Mutating a minibinder against a MaoC-like protein

The target is a MaoC-like domain-containing protein from Bhargavaea.

Target sequence: MTMQQLMIPVTVTSRQIEEYGHASGDLNPLHMDPEAAKKEGYRDQIVHGLLMMGICWSRITETLGQKPERLSAKFKDIVYPDEQLLLELEVSSDGEGTGSLTGPDGTVKVALEFGHKGGNP

Starting binder sequence: MTEAQEVFKFHIEIYRQSKKDMKENGTPPEEESVRKIVAFVDKIAQKYKDQGYTDEEVDEILDSMV

This is the structural model for those sequences.
Amino acid sequence: MTMQQLMIPVTVTSRQIEEYGHASGDLNPLHMDPEAAKKEGYRDQIVHGLLMMGICWSRITETLGQKPERLSAKFKDIVYPDEQLLLELEVSSDGEGTGSLTGPDGTVKVALEFGHKGGNP
Amino acid sequence: MTEAQEVFKFHIEIYRQSKKDMKENGTPPEEESVRKIVAFVDKIAQKYKDQGYTDEEVDEILDSMV
């Protein structure tokens, strides 16, 4: 089993947050309104968890050349717009792998596991 | 299509596959992240069903959102 390691820069912009909110209909003010988010104690509007997962999924799919059948994501910390994130992937030759999305200070934002669905019908 | 729209399209695809798996095999989504996606899209679908749209009309509405 050969493991490959990749490091992929990721940045989510406020424009992407706006586009996702309107496409999905998730217009929660914490995501869409920086002032509402600051009132709740955040330093800025916050990226939707599902947008962040989808971006990670997109990068994993590009790496594998096909969609993984399984993706598990655990959200560990808040992502802000324009943070310079790093997605570190470890991928085996059979398409199983793990991922870690980290902020500039090394804080893990999202932990990922991906691969094939378990079990047999 | 923007990356944000592609992300939402992936969520709809996951939702549809989950509905198919449940219908054909009785298999609910096992991964928490998949359950969250399914619940999110199902909430959208249910909003339109509550307005009287049929399942087919809801499918068309979901397609129009991507």

All structures here are modeled, and every effect on binding is a prediction drawn from them rather than a measurement.

Problem: The starting binder is the first incumbent, the design each candidate is built from and compared with. What happens if its first helix takes two mutations, Ala4 to Arg and Phe8 to Leu?

Solution: Computed binding goes down, and the incumbent stays. Ala4 lies against the target's Glu19 and Tyr20, and Phe8 against its Ala23 and Ser24. The candidate cannot be placed reliably, so crowding by the long arginine is only a guess.

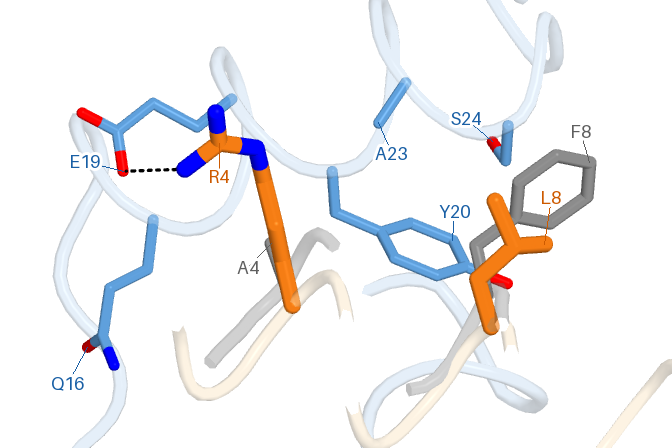
Ala4 to Arg and Phe8 to Leu near the target's Glu19, Tyr20, Ala23 and Ser24, with old side chains gray, new ones orange and target residues blue. The close-ups each come from a single predicted structure, whose polar contacts are dashed; the text follows the consensus of the predictions, so the two can differ.

Problem: How does the binder fare with His11 to Phe and Ile14 to Lys in the first helix, plus Glu31 to Ser in a loop?

Solution: It underperforms in silico, with no dependable binding arrangement. His11 hydrogen-bonds to the backbone of target Leu50, which a phenylalanine side chain cannot do. Ile14's contact with target Trp57 and Glu31's hydrogen bond to target Ser72 are also at stake, so the cause is unresolved.

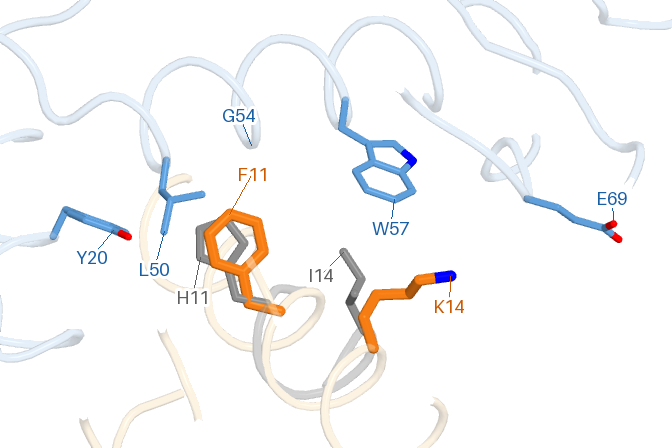
His11 to Phe and Ile14 to Lys, with target Tyr20, Leu50 and Trp57.

Problem: What follows from Gln5 to Asp, Phe8 to His and Phe10 to Trp, all in the first helix?

Solution: The candidate comes out far ahead in the prediction and becomes the incumbent. Where Phe10 rested on target Lys67, Trp10 lies against Met53, Gly54, Trp57 and Leu71, a largely nonpolar patch suited to a broad ring. His8 and Asp5 keep their predecessors' contacts. Binder Glu3 trades a hydrogen bond with target Gln16 for one with Ser58, and binder Lys36 reaches target Phe75. Tryptophan is the likeliest contributor, though it is not tested alone.

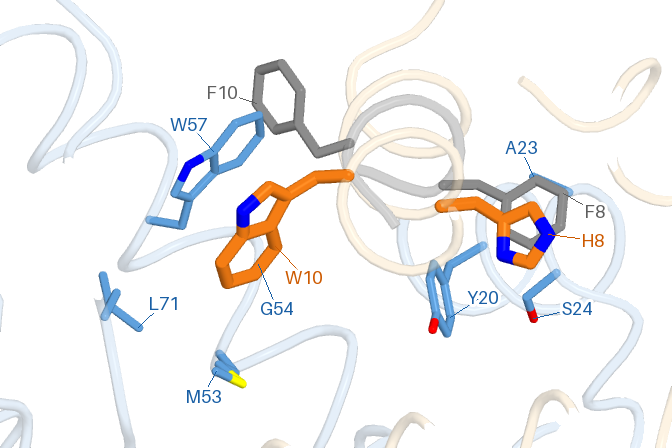
Phe10 to Trp and Phe8 to His, with target Ala23, Ser24, Met53, Gly54, Trp57 and Leu71.

Problem: Staying in that helix, what do His8 to Phe, Trp10 to Glu and His11 to Gln do?

Solution: Computed binding goes down. Glu10 forms a salt bridge with target Lys67 but leaves the nonpolar patch. Phe8 adds contact with target Tyr20, while Gln11 preserves the histidine's hydrogen bonds without its packing against target Leu50. The new charge pair probably cannot repay the lost tryptophan contacts, and the incumbent stands.

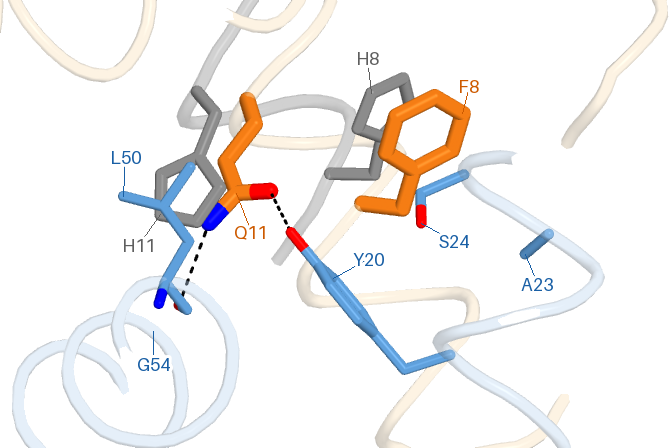
His11 to Gln and His8 to Phe, with target Tyr20, Ala23, Ser24 and Leu50.

Problem: Suppose the first helix carries Val7 to Trp and Trp10 to Val. How does that exchange fare?

Solution: It falls far behind in the prediction and has no trustworthy placement. Val7 sits against the target's Tyr20 and Gly54, where tryptophan may be too bulky, and valine is probably too short to cover the patch under Trp10.

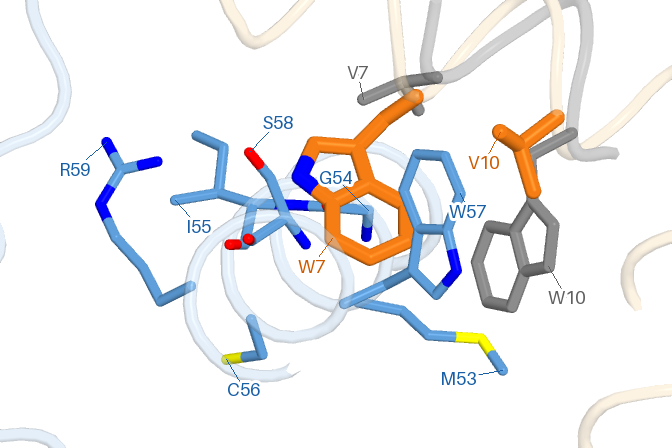
Val7 to Trp and Trp10 to Val overlaid on the earlier design's pose, with target Met53, Gly54 and Trp57.

Problem: What about Val7 to Ile and Gln17 to Glu, both in the first helix?

Solution: This candidate outperforms in silico and takes over as incumbent. Ile7 retains the target's Tyr20 and Gly54 and extends to Ile55 and Trp57. Glu17 only grazes target Lys117, where glutamine had no consistent partner. One extra carbon filling a nonpolar recess is a plausible explanation, although the new charge may also help.

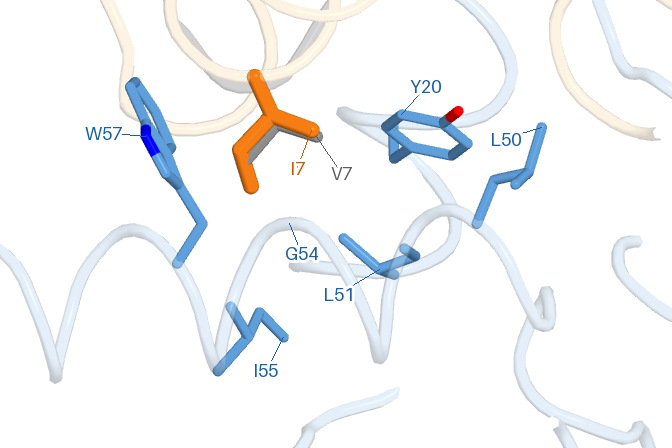
Val7 to Ile, with target Tyr20, Gly54, Ile55 and Trp57.

Problem: What is the effect of Glu6 to Lys and His8 to Phe, with Phe40 to Leu in the second helix?

Solution: Computed binding is about the same, so the incumbent remains. Position 6 only brushes target Trp57 with either charge, and either ring at position 8 covers target Ala23 and Ser24. Leu40 keeps target Asp26 while exchanging Ser24 for Leu50, perhaps an even trade.

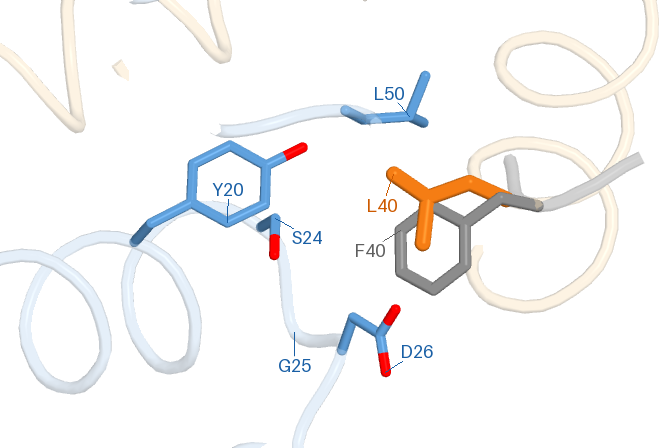
Phe40 to Leu, with target Ser24, Asp26 and Leu50.

Problem: How does the first helix respond to Ile7 to Thr, His8 to Leu and Trp10 to Met?

Solution: Computed binding goes down sharply. Thr7 loses the target's Ile55 and Trp57, Met10 loses Gly54 and Leu71, and Leu8 hardly reaches Ala23. Binder Lys9 also comes near the like-charged target Lys67. A new salt bridge from binder Glu17 to target Lys117 apparently cannot offset the thinner packing.

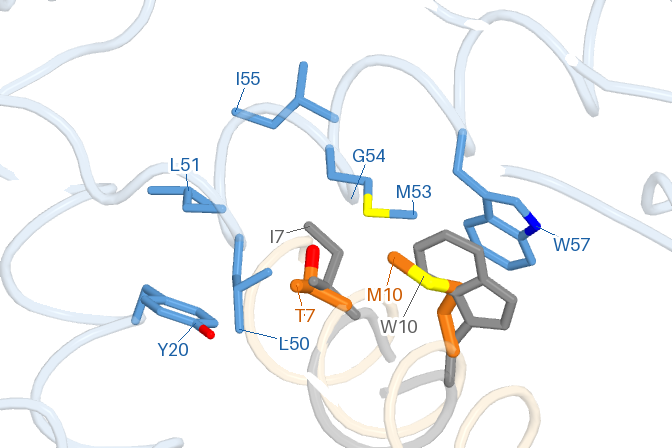
Ile7 to Thr and Trp10 to Met, with target Tyr20, Met53, Gly54, Ile55 and Trp57.

Problem: What results from Ile7 to Ala, combined with Lys36 to Phe and Ile44 to Tyr in the second helix?

Solution: The candidate underperforms badly in silico, and its position on the target is uncertain. Alanine would probably leave Ile7's recess underfilled. The new rings might also crowd the target, near Phe75 for position 36 and near Ser24 and Gly25 for position 44.

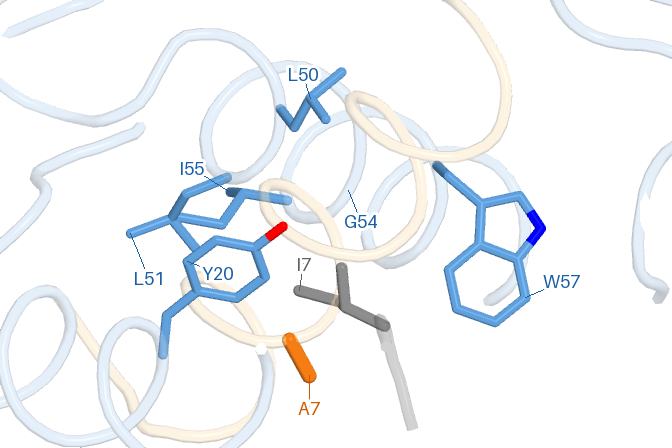
Ile7 to Ala overlaid on the earlier design's pose, with target Tyr20, Gly54, Ile55 and Trp57.

Problem: What do His8 to Phe and Phe40 to Leu do when Glu6 is left alone?

Solution: The prediction is essentially level, and the incumbent is kept. Phe8 preserves the histidine's contacts, and Leu40 leaves target Ser24 and Asp26 for Leu50. Salt bridges appear from binder Glu17 and Glu31 to target Lys117 and Lys74, respectively, without a net gain. The similar result with Lys6 suggests that the charge at position 6 matters little.

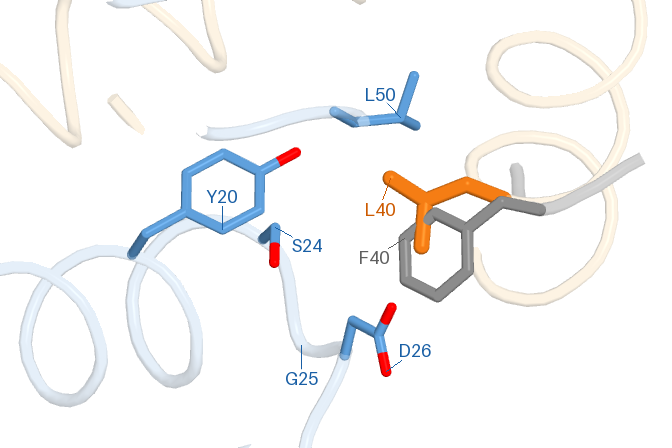
Phe40 to Leu, with target Ser24, Asp26 and Leu50.

Problem: Consider Glu6 to Arg alongside Ile37 to Tyr and Phe40 to Tyr in the second helix. What is the outcome?

Solution: It comes out far behind in the prediction, without a credible docked structure. Ile37 nestles against the target's Leu50 and Met53, where a large ring with a polar tip may fit poorly. Tyr40 would also bring a hydroxyl near target Ser24 and Asp26, and the effects cannot be separated.

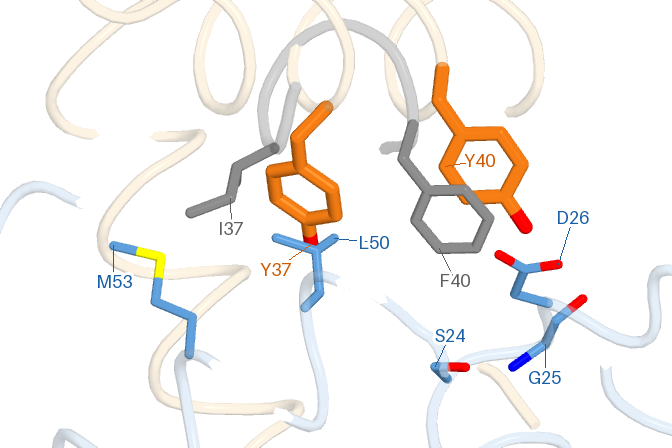
Phe40 to Tyr and Ile37 to Tyr, with target Ser24, Asp26, Leu50 and Met53.

Problem: What comes of Glu3 to Asp and Asp5 to Glu in the first helix, and Glu32 to Ala in the second?

Solution: Computed binding goes down steeply. Glu3 hydrogen-bonds to target Ser58 and forms a salt bridge with Arg59, whereas Asp3 sustains neither, presumably because it is one carbon shorter. Ala32 gives up target Phe75, and position 5 stays marginal. Keeping a charge seems insufficient if it cannot reach its partner.

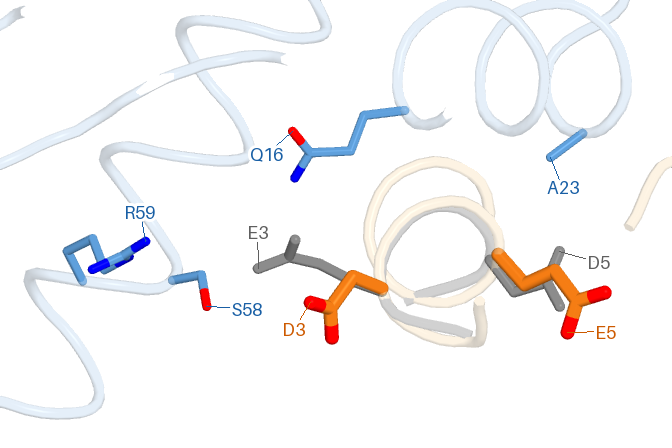
Glu3 to Asp and Asp5 to Glu, with target Ala23, Ser58 and Arg59.

Problem: How do Glu6 to Ala, Glu31 to Asn in the loop and Lys36 to Arg in the second helix compare with the incumbent?

Solution: The candidate roughly ties in silico and is not adopted. Ala6 still skims target Trp57, Asn31 still meets Ser72, and Arg36 lies along Phe75 as lysine did. The preserved contacts fit the unchanged result.

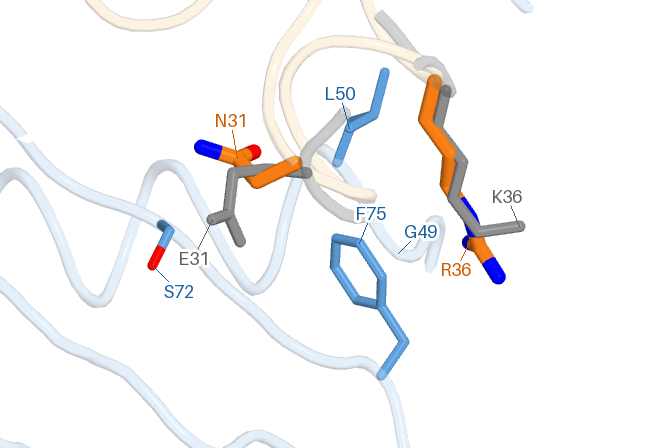
Lys36 to Arg and Glu31 to Asn, with target Ser72 and Phe75.

Problem: What happens with Glu32 to Ile and Ser33 to Ile in the second helix, plus Met65 to Leu near the chain's end?

Solution: The candidate underperforms by a wide margin in silico, and no reliable complex emerges. Ser33 tucks against the target's Met53, Ala73 and Phe75, hydrogen-bonding to the strand backbone at Ala73. Isoleucine lacks the hydroxyl and may prevent so close an approach. Glu32's contact with target Phe75 could suffer too, while Met65 is peripheral.

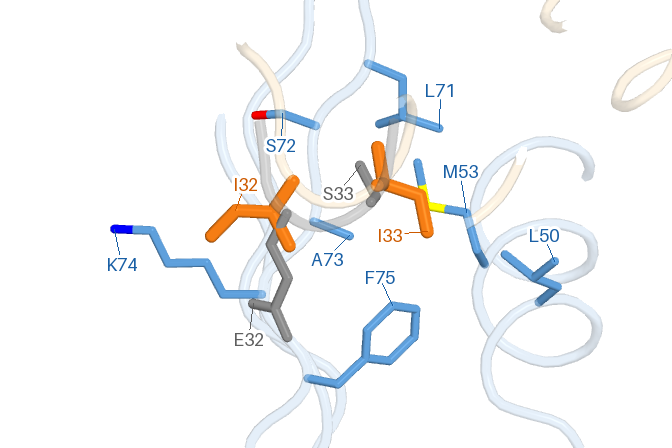
Ser33 to Ile and Glu32 to Ile, with target Met53, Ala73 and Phe75.

Problem: Where do His8 to Phe, His11 to Asn and Lys36 to Met, spread over both helices, leave the binder?

Solution: They leave it far behind in the prediction. Asn11 still hydrogen-bonds to target Tyr20 but no longer packs against Tyr20 or Leu50. Met36 adds target Leu50, while binder Ser33 slips off target Phe75. Since Phe8 appears in level candidates, the short asparagine or the methionine is the likelier cause.

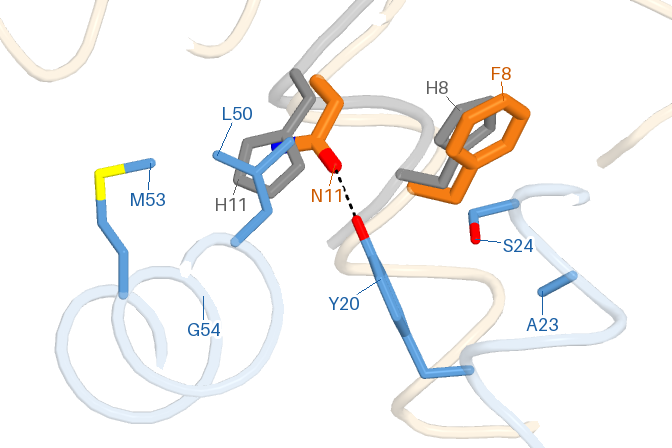
His11 to Asn and His8 to Phe, with target Tyr20, Ala23, Ser24 and Leu50.

Problem: What if Ile7 to His and His11 to Asn accompany Glu32 to Asp in the second helix?

Solution: Computed binding goes down a long way, and the modeled placement is unreliable. Histidine would put a polar ring in Ile7's nonpolar recess. The other mutations shorten side chains that reach target Tyr20 and Phe75, so any of them could contribute.

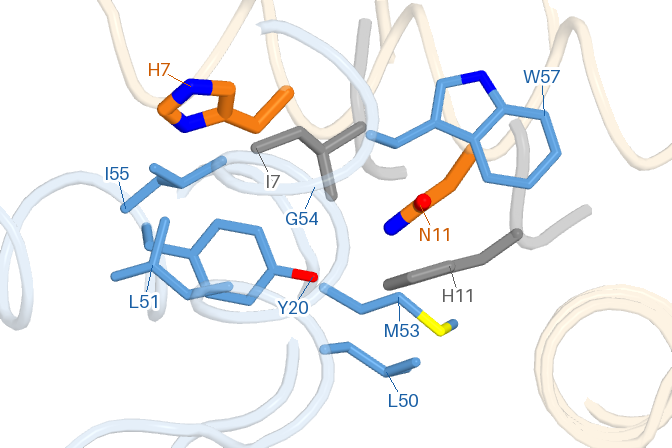
Ile7 to His and His11 to Asn, with target Tyr20, Leu50, Gly54 and Ile55.

Problem: How does the binder handle Ile7 to Glu, with Ile37 to Ala and Phe40 to Glu in the second helix?

Solution: It underperforms heavily in silico, finding no well-defined fit. Glu7 would probably bury a charge, Ala37 would offer less surface to target Leu50 and Met53, and Glu40 could repel target Asp26.

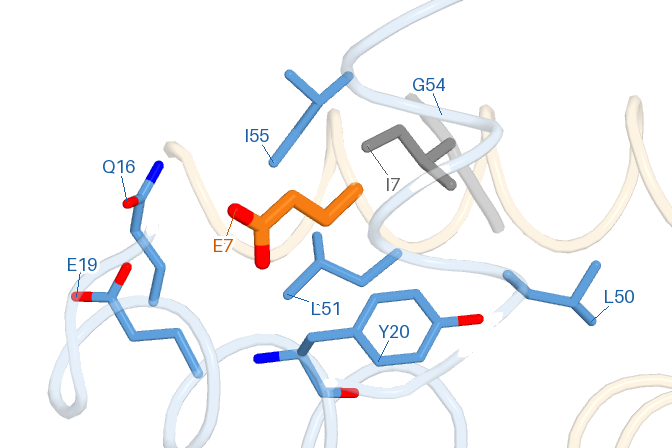
Ile7 to Glu, with target Tyr20, Leu51, Gly54 and Ile55.

Problem: What follows from Glu6 to Lys and Ile7 to Val, with Ile44 to Glu in the second helix?

Solution: The candidate comes out far behind in the prediction. Val7 loses the target's Ile55 and Trp57. Binder Glu3 switches from target Ser58 back to Gln16, and binder Glu32 leaves target Phe75. This supports isoleucine at position 7, but may not explain so large a drop. Glu44, still just skirting target Ser24 and Gly25, could add an unfavorable charge near Asp26.

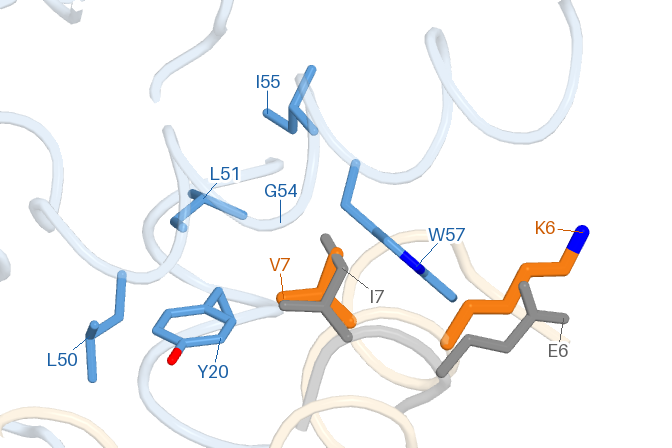
Ile7 to Val and Glu6 to Lys, with target Tyr20, Gly54, Ile55 and Trp57.

Problem: What do His11 to Gln and Phe40 to Leu, one in each helix, do together with Met65 to Lys?

Solution: Computed binding goes up, and this candidate becomes the incumbent. Gln11 keeps the hydrogen bond and packing with target Tyr20, and replaces packing against Leu50 with a hydrogen bond to its backbone. Leu40 meets target Asp26 and Leu50, while Lys65 has no lasting contact. Binder His8 gains a hydrogen bond to target Ala23's backbone, and Glu17 pairs with target Lys117. The added hydrogen bonds may help, but no mutation is isolated. Gln11's earlier appearance in a losing candidate came with the loss of Trp10.

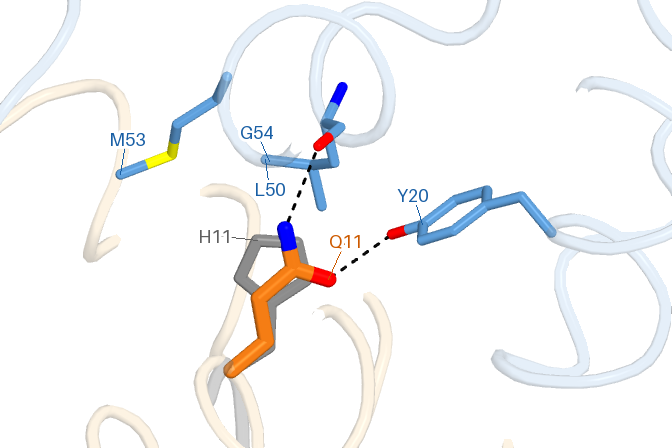
His11 to Gln, with target Tyr20, Leu50, Met53 and Gly54.

This incumbent is the best design overall, with a confidently modeled interface and far better predicted binding than the start. It carries Gln5 to Asp, Val7 to Ile, Phe8 to His, Phe10 to Trp, His11 to Gln, Gln17 to Glu, Phe40 to Leu and Met65 to Lys.

Final binder sequence: MTEADEIHKWQIEIYRESKKDMKENGTPPEEESVRKIVALVDKIAQKYKDQGYTDEEVDEILDSKV

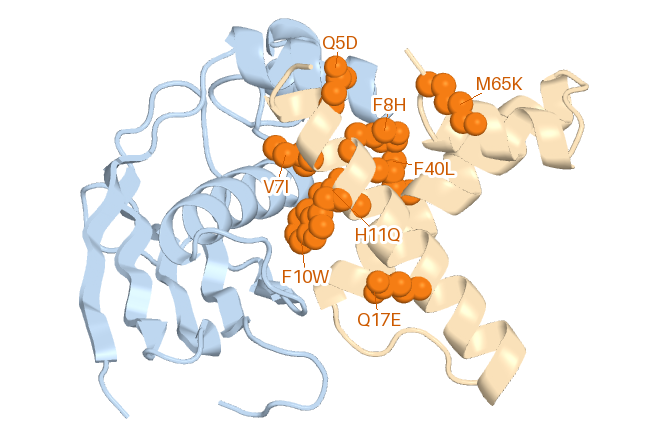
The whole final complex, with the target pale blue, the binder pale orange and side chains that differ from the start as orange spheres.

The predictions favor a binder whose first helix fills the target's nonpolar surface: isoleucine at position 7 against Tyr20, Gly54, Ile55 and Trp57, and tryptophan at position 10 against Met53, Trp57 and Leu71. Around these, they favor a glutamate at position 3 long enough to reach target Ser58 and Arg59, a ring at position 8, and glutamine or histidine at position 11 to both pack and hydrogen-bond with target Tyr20.

In the second helix, they favor a small Ser33 beside the target's strand, Ile37 against target Leu50 and Met53, and leucine or phenylalanine at position 40. Glu32 and a lysine or arginine at position 36 flank target Phe75. Binder positions 6 and 31 appear more tolerant.

Because mutations come in groups, the cautions are inferences. The predictions argue against shrinking binder positions 3, 7, 10 or 11, putting polar or oversized side chains at position 7, adding bulk at positions 33 or 37, and trading nonpolar packing for a salt bridge.